Recognition of ribosomal protein eS24 by a nanobody

A surface that mixes acidic, basic and nonpolar side chains poses an awkward problem: a partner must cover the nonpolar groups while leaving nearby charges solvated or suitably paired. Such was the largely helical site considered here, on small ribosomal subunit protein eS24 from an unclassified Candidatus Bathyarchaeota archaeon.

The target sequence was: MDIEVLEEFYNPLLERREVRFQVKHPGSATPERFKVRQALREVFNVDLDRLFILRLVTKTGMNVSEGICHIYENPENVKYLVPRHIYVKNLPPEERAKLKEAR

The binder, a nanobody (VHH) of 118 residues, began as: QVQLVETGGGLVQPGGSLKLSCAASGSSLKDYATGWYRQAPGKQRELVATMAYYYPDISEDSVKGRFTISRDNAKNTVYLQMNSLKPEDTAVYYCNAYDMRTGGKEYWGQGTQVTVSS

A model of the two together, with the target as the first chain:
């Protein structure tokens, strides 16, 4: 898969980077958020505990998705700022299966 | 490879408290989803609490407000603080770790017995 950063905004109140990005995934459906998080980690060179995907949507047509991720300066803030349903969706599938998804 | 060792179990009266520890060696727990499971006699093992990316989650409704999961990265240790213990909390408590960077590898401790009895 190939990642392109479209926009980036730093939110000083929440101490996070807010990133809009695009994913090219030829020959496959929308990739799992967990795998996209790993690719974004390489692009931004940050630890996974700071990076969370809020939205990932496949565009109509060829194998392209657009997404939004947040990168936190302090990973300890994640528990206060990332809703549980977003946090759960960012876990590996095996861990996600262990938890009940919040509404 | 991660090795997990639970300590802190024992016999306690109803209303008492215990703090379980799960010390890890071989890798840093910051990159793992860690959790506490328990298994009472004749019952299936159930997830009690989990910690990933500094995000605690108490998964068992009957222990919400009484149990707290935490992690000390400097000591590479996960804790389960258990307060207001009840006889139904009697079980073997297991520590678990799952590698969130690569997926697929899961490690278990050998368990520690908690008995809540008059």

Every structure and every verdict on binding came from computation, not measurement. Residues are numbered sequentially along each chain rather than by an antibody scheme. Each variant was made from, and compared with, the best design up to that point, called the parent sequence.

T50I+P56D+G103F was predicted to be strongly unfavorable for binding. In the parent sequence, binder Pro56 rested against target Lys79, while binder Thr50 and Gly103 only grazed target Leu99 and Phe34, respectively. The variant could not be placed reliably on the target, so there were no new contacts to show which substitution did the harm. The starting sequence was retained.

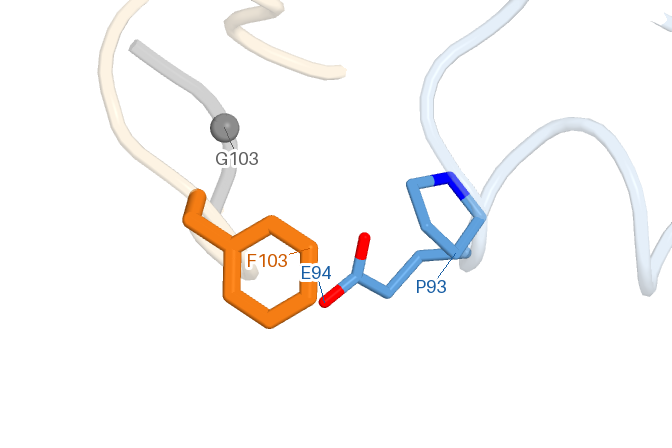
G103F overlaid on the parent pose near target Pro93 and Glu94, with the old side chain in gray, the new one in orange and target residues in blue. Here and below, any dashes link polar atoms that lie close in one sampled model; some don't hold up in repeat predictions, and the text doesn't count them.

The computed outcome of D57E+Y98R+G103L for engagement of the target was an improvement. In the binder's CDR3 loop, Arg98 gave up the tyrosine's hydrogen bond to target Glu94 and formed a salt bridge with Glu95, although it lay near the like charge of target Lys98. Binder Leu103 packed against target Phe34 and Pro92, where glycine had offered little, and binder Glu57 preserved the salt bridge to target Arg84. Charge pairing and added nonpolar contact may both have helped. All three substitutions were carried forward.

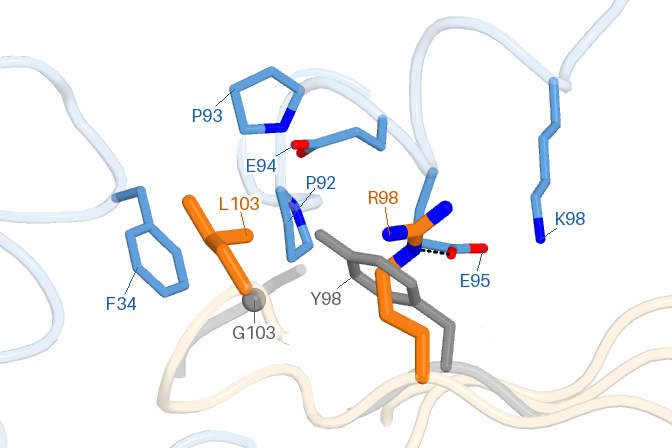
Y98R and G103L with target Phe34, Pro92, Glu94, Glu95 and Lys98.

For predicted binding, K30G+Y55M+R101I was about neutral. Binder Gly30 exchanged the lysine's salt bridges to target Asp47 and Asp49 for a hydrogen bond between its own backbone and that of Asp49. Binder Ile101 lay against target Arg41, in place of a backbone hydrogen bond to Gln38. Binder Met55 touched target Arg84 and Tyr87 but lost the tyrosine's contacts with Val78, Lys79 and Val82. The pose shifted, and gains and losses may have cancelled. The parent sequence stood.

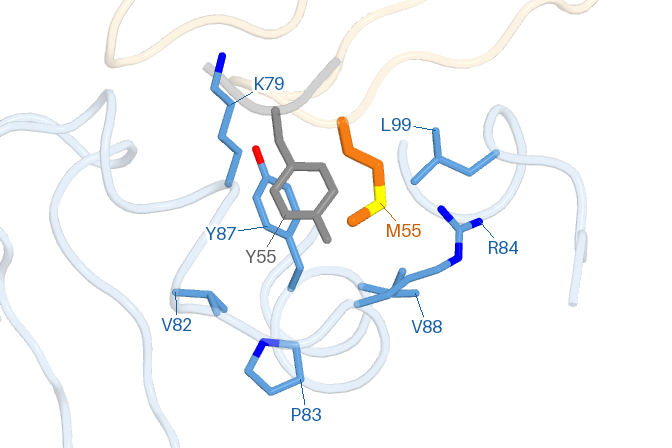
Y55M among target Lys79, Val82, Arg84 and Tyr87.

The Y54F+Y55M variant showed reduced binding in the prediction and was set aside. Binder Phe54 met the same target residues as the tyrosine had: Asp49, Pro75 and Glu76. Binder Met55, however, engaged only target Tyr87, giving up the packing against Val78 and Lys79 and the hydrogen bond to the Val82 backbone. Position 55 was therefore the likelier cause, since methionine has neither a broad ring nor a hydroxyl.

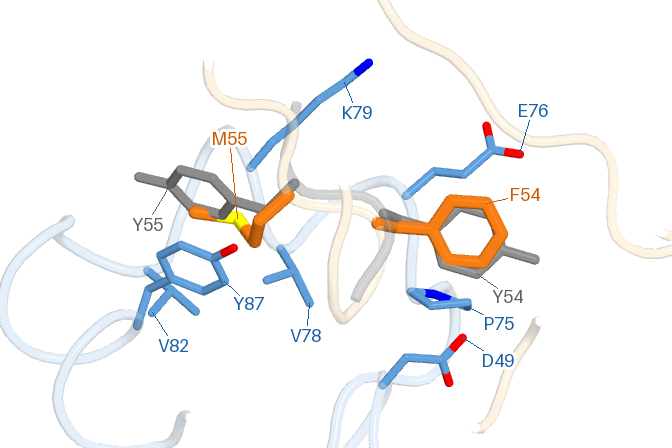
Y54F and Y55M with target Asp49, Pro75, Glu76, Val78, Lys79, Val82 and Tyr87.

The modelled interface of Y53T+Y55D+L103F was far worse than that of the parent sequence. Binder Tyr53, in CDR2, had hydrogen-bonded to target Arg37 and nestled among Leu48, Asp49, Phe52, Tyr87 and Leu91. Small polar residues here and at binder position 55 could probably not fill the space left by the rings. No credible complex emerged, and the part played by L103F remained unknown.

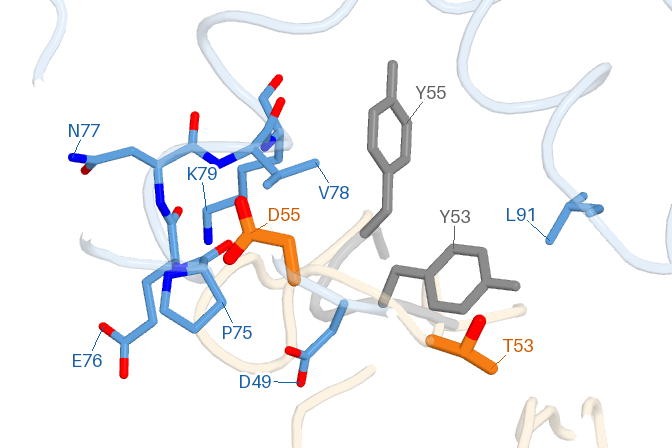
Y53T and Y55D overlaid on the parent pose near target Asp49, Val78, Lys79 and Leu91.

Relative to the parent sequence, Y53E+Y55M+E57V seemed in the model to strongly disfavor complex formation. It removed the same two rings, along with the binder carboxylate that paired with target Arg84. Glutamate at binder position 53 might also have been repelled by target Asp49, although without a dependable pose this was conjecture.

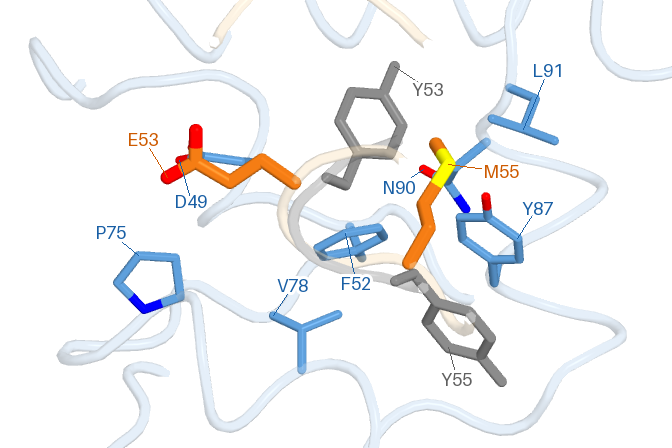
Y53E and Y55M overlaid on the parent pose near target Asp49, Phe52, Val78 and Tyr87.

K30G+A52I+R101I was favorable for predicted binding and became the parent sequence. Binder Ala52 had touched only target Tyr87, whereas isoleucine also reached Leu91 and Leu99. Binder Gly30 again bonded to the backbone of target Asp49, and binder Ile101 again met target Arg41. Nearby, binder Ser28 gained a hydrogen bond to target Asp47, and binder Asp31 a salt bridge with Arg41. The difference from the earlier neutral variant lay in enlarging binder residue 52 and keeping Tyr55, and either or both could have accounted for the gain.

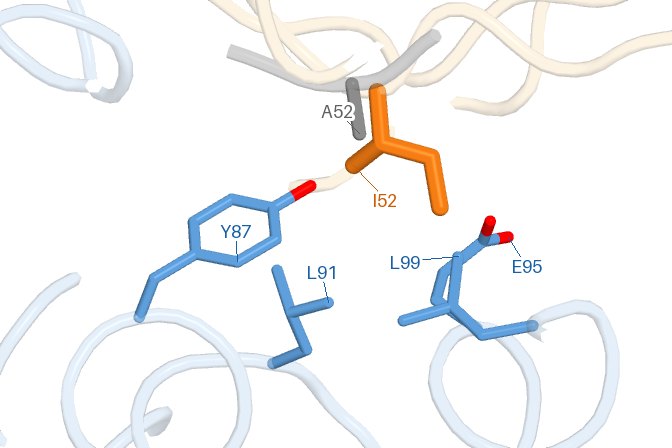
A52I with target Tyr87, Leu91, Glu95 and Leu99.

The predicted outcome of G30K+I52G+E57D for target engagement was a large loss. Two substitutions restored starting residues, while the third removed the binder side chain that had lain against target Tyr87, Leu91 and Leu99. Because binder Lys30 and Asp57 had been compatible with the starting complex, Gly52 was the chief suspect, but there was no trustworthy structure to confirm it.

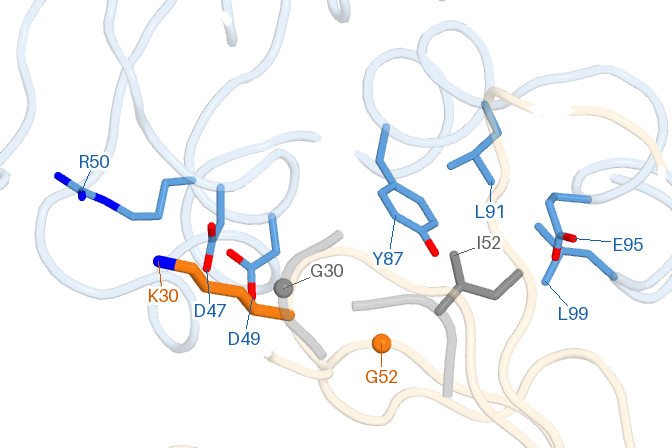
I52G and G30K overlaid on the parent pose near target Asp47, Asp49, Tyr87, Leu91 and Leu99.

For modelled binding, A33R was detrimental. Binder Ala33, in CDR1, had packed against target Glu95. Arginine formed a salt bridge with that glutamate but also approached target Lys98, and binder Arg98 lost its packing against both while gaining a bridge to target Glu94. A second arginine in this spot probably cost more in crowding and repulsion than the new ion pairs returned. Alanine was kept.

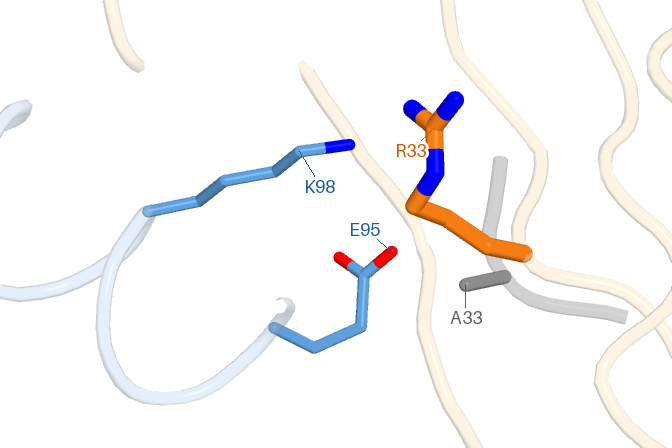
A33R beside target Glu95 and Lys98.

The D31N+Y54F variant showed improved predicted binding, and both substitutions were adopted. Binder Asp31 had paired with target Arg41 at the price of sitting beside another carboxylate, target Asp47. Asparagine surrendered the salt bridge but hydrogen-bonded to Asp47 and kept the bond to the backbone of target Leu48. Binder Phe54 covered target Pro75 and Glu76 just as tyrosine had. Relief of repulsion was the more evident explanation, although neither change was tested alone.

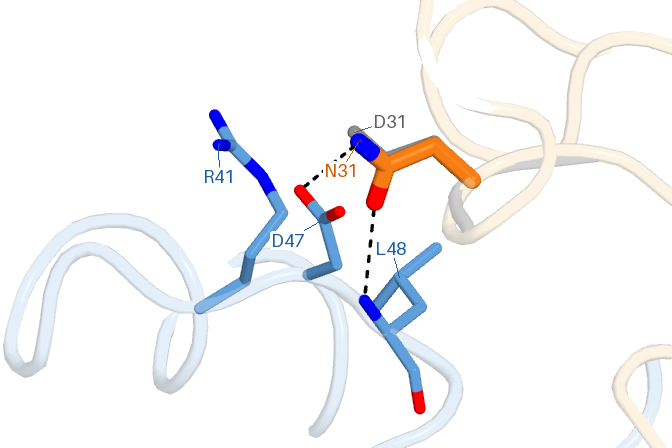
D31N with target Arg41, Asp47 and Leu48.

For G30K+F54K+I101T, the computed interface was much poorer than that of the parent sequence. The variant replaced the glycine that bonded to target Asp49, the ring over target Pro75 and Glu76, and the isoleucine against target Arg41. Disturbing all three binding loops at once may explain why no convincing pose was found.

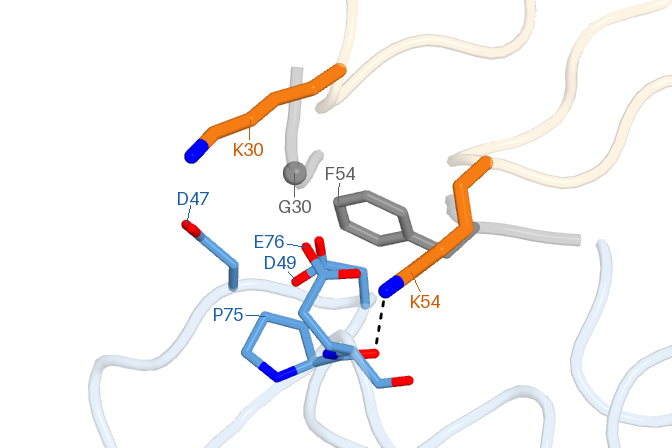
F54K and G30K with target Asp47, Asp49, Pro75 and Glu76.

Compared with the parent sequence, P56A appeared to favor complex formation in the prediction, and it was carried forward. By this stage neither proline nor alanine at binder position 56 made persistent contact with the target, so the contacts did not explain the gain. Releasing the proline's backbone constraint may have let the neighboring CDR2 residues settle better.

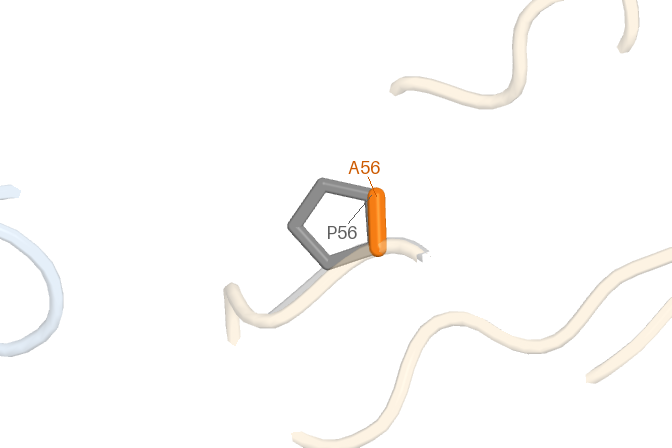
P56A in the binder, with no target residue near enough to be drawn.

Y53R+Y55K+E57D was expected to be highly unfavorable for binding. Binder Tyr53 and Tyr55 had lain against target Arg37 and Lys79, respectively, so their replacements would have brought positive charge toward positive charge while removing aromatic surface. The shorter binder Asp57 might also have lost the glutamate's contacts with target Leu99 and Lys100. The model offered no reliable arrangement in which to check either idea.

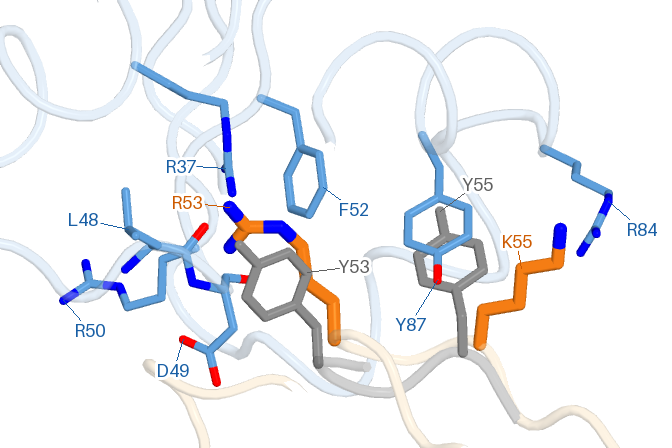
Y53R and Y55K overlaid on the parent pose near target Arg37, Asp49, Phe52, Arg84 and Tyr87.

The modelled result of A33D+Y55Q+E57Y for engagement of the target was a severe loss. In the parent geometry, binder Asp33 would have faced the like charge of target Glu95, binder Gln55 would have lacked a ring to set against target Val78 and Tyr87, and binder Tyr57 could not have formed an ion pair with target Arg84. Any of these could have contributed, and the variant's position on the target remained uncertain.

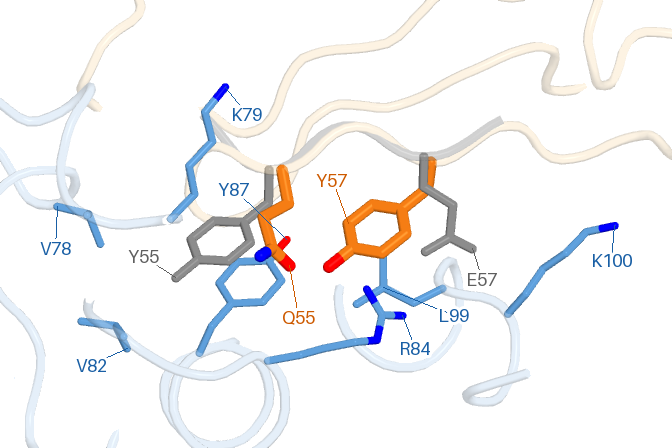
E57Y and Y55Q overlaid on the parent pose near target Val78, Lys79, Arg84, Tyr87 and Lys100.

For computed binding, Y53V+Y55L+E57Q was strongly detrimental. Here a complex was obtained, and it showed what had been lost. Binder Val53 touched only target Asp49, leaving Arg37, Leu48 and Phe52. Binder Leu55 lay against target Arg84 and Tyr87 but no longer reached Val78, Lys79 or Val82, and binder Gln57 made a hydrogen bond to Arg84 in place of the salt bridge. Nonpolar character alone seemed a poor substitute for the tyrosines' shape and hydroxyls, although the lost charge may have mattered too.

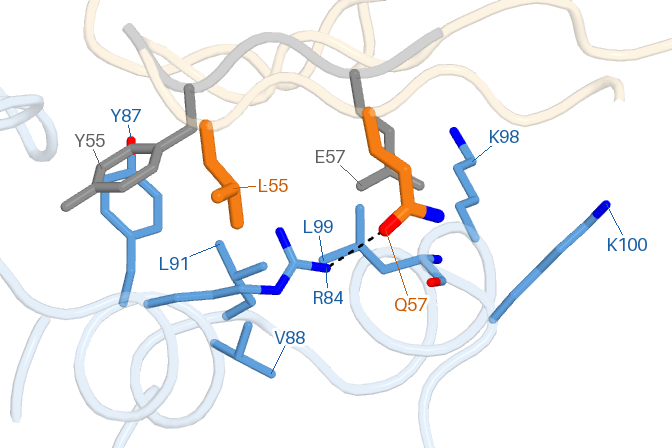
Y55L and E57Q with target Arg84, Tyr87, Leu99 and Lys100.

The I101S variant showed weaker predicted binding and was not kept. Binder Ser101 still touched target Arg41, but its backbone no longer bonded to Gln38, and nearby binder Leu103 came away from target Pro92. Contacts gained elsewhere did not compensate. Isoleucine probably covered more of the arginine's aliphatic stem and helped hold CDR3 in position.

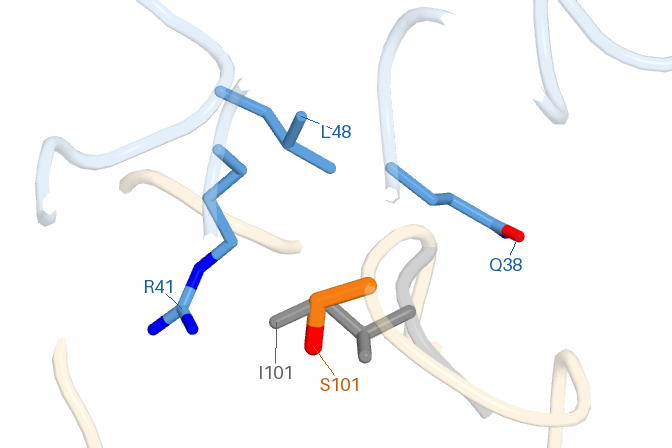
I101S with target Gln38, Arg41 and Leu48.

The interface predicted for G30S+N31S+L103N fell far below that of the parent sequence. Binder Gly30 and Asn31 had made hydrogen bonds along the target segment from Asp47 to Asp49, which two serines might not have reproduced. Binder Asn103 would also have offered a polar amide to the nonpolar target residues Phe34 and Pro92. No well-defined complex was available to distinguish these effects.

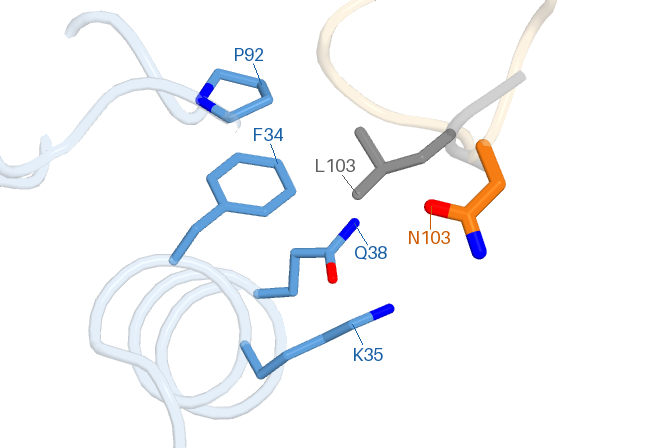
L103N with target Phe34, Lys35, Gln38 and Pro92.

Relative to the parent sequence, Y53N+S59R+I101M was predicted to disfavor complex formation greatly. Binder Asn53 touched target Asp49 and Tyr87 but lost the tyrosine's hold on Arg37, Leu48 and Phe52. Binder Arg59 engaged target Lys98, whereas the serine's backbone had bonded to Lys100, and binder Met101 spread over target Gln38, Arg41 and Leu48 without the backbone bond to Gln38. The missing ring was a plausible main cause, in keeping with the earlier replacements of binder Tyr53.

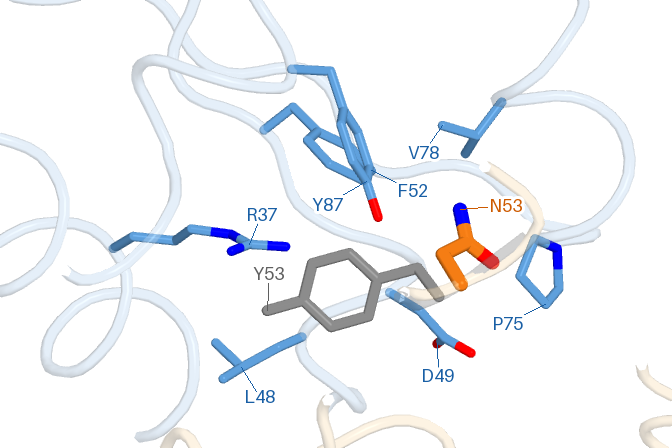
Y53N with target Arg37, Leu48, Asp49, Phe52 and Tyr87.

F54Y+M100L+K105Q was very unfavorable for modelled binding. Binder Leu100 kept the methionine's contacts with target Gln38, Pro92 and Glu95, and binder position 105 had no lasting contact before or after. Binder Tyr54 added a contact with target Lys79, while its neighbor Tyr55 left target Val78, Lys79 and Val82 and hydrogen-bonded to Arg84. That rearrangement may have been costly, but earlier parent sequences had accommodated Tyr54, and the contacts did not fully explain so large a loss.

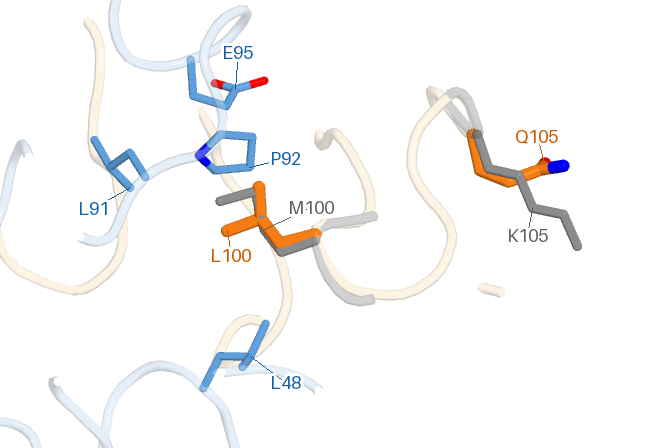
M100L and K105Q with target Leu48, Leu91, Pro92 and Glu95.

The best design overall was thus the parent sequence established by P56A. It carried K30G+D31N+A52I+Y54F+P56A+D57E+Y98R+R101I+G103L, had a confidently modelled interface, and was predicted to bind far better than the starting nanobody.

Its sequence was: QVQLVETGGGLVQPGGSLKLSCAASGSSLGNYATGWYRQAPGKQRELVATMIYFYAEISEDSVKGRFTISRDNAKNTVYLQMNSLKPEDTAVYYCNARDMITLGKEYWGQGTQVTVSS

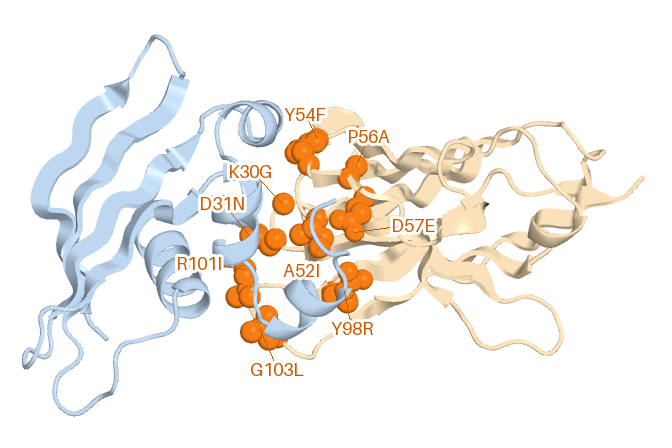
The whole final complex, with the target in pale blue, the binder in pale orange and the side chains that differ from the start as orange spheres.

Taken together, the predictions favored an interface built on aromatic residues in CDR2. Binder Tyr53 served target Arg37, Leu48, Asp49 and Phe52, and binder Tyr55 served target Val78, Lys79, Tyr87 and the Val82 backbone, each combining packing with a hydrogen bond. Around them, the preferred binder had isoleucine at 52 against target Tyr87 and Leu91, phenylalanine at 54 over target Pro75 and Glu76, alanine rather than proline at 56, and glutamate at 57 for target Arg84.

On the flanks, the predictions favored glycine at binder position 30 and a neutral amide at 31, facing the target's acidic Asp47 and Asp49, with a small residue at binder position 33. In CDR3 they favored arginine at 98 for target Glu95, isoleucine at 101 against target Arg41, and leucine at 103 against target Phe34 and Pro92. They argued against replacing binder Tyr53 or Tyr55, removing the charge at 57, introducing one at 33, or placing small or polar residues at 52, 101 and 103. Only the preferences at 33, 56 and 101 were supported by single substitutions, and the rest were inferred from combinations. On this densely charged surface, a salt bridge appeared to be worth less when it brought a like charge close as well.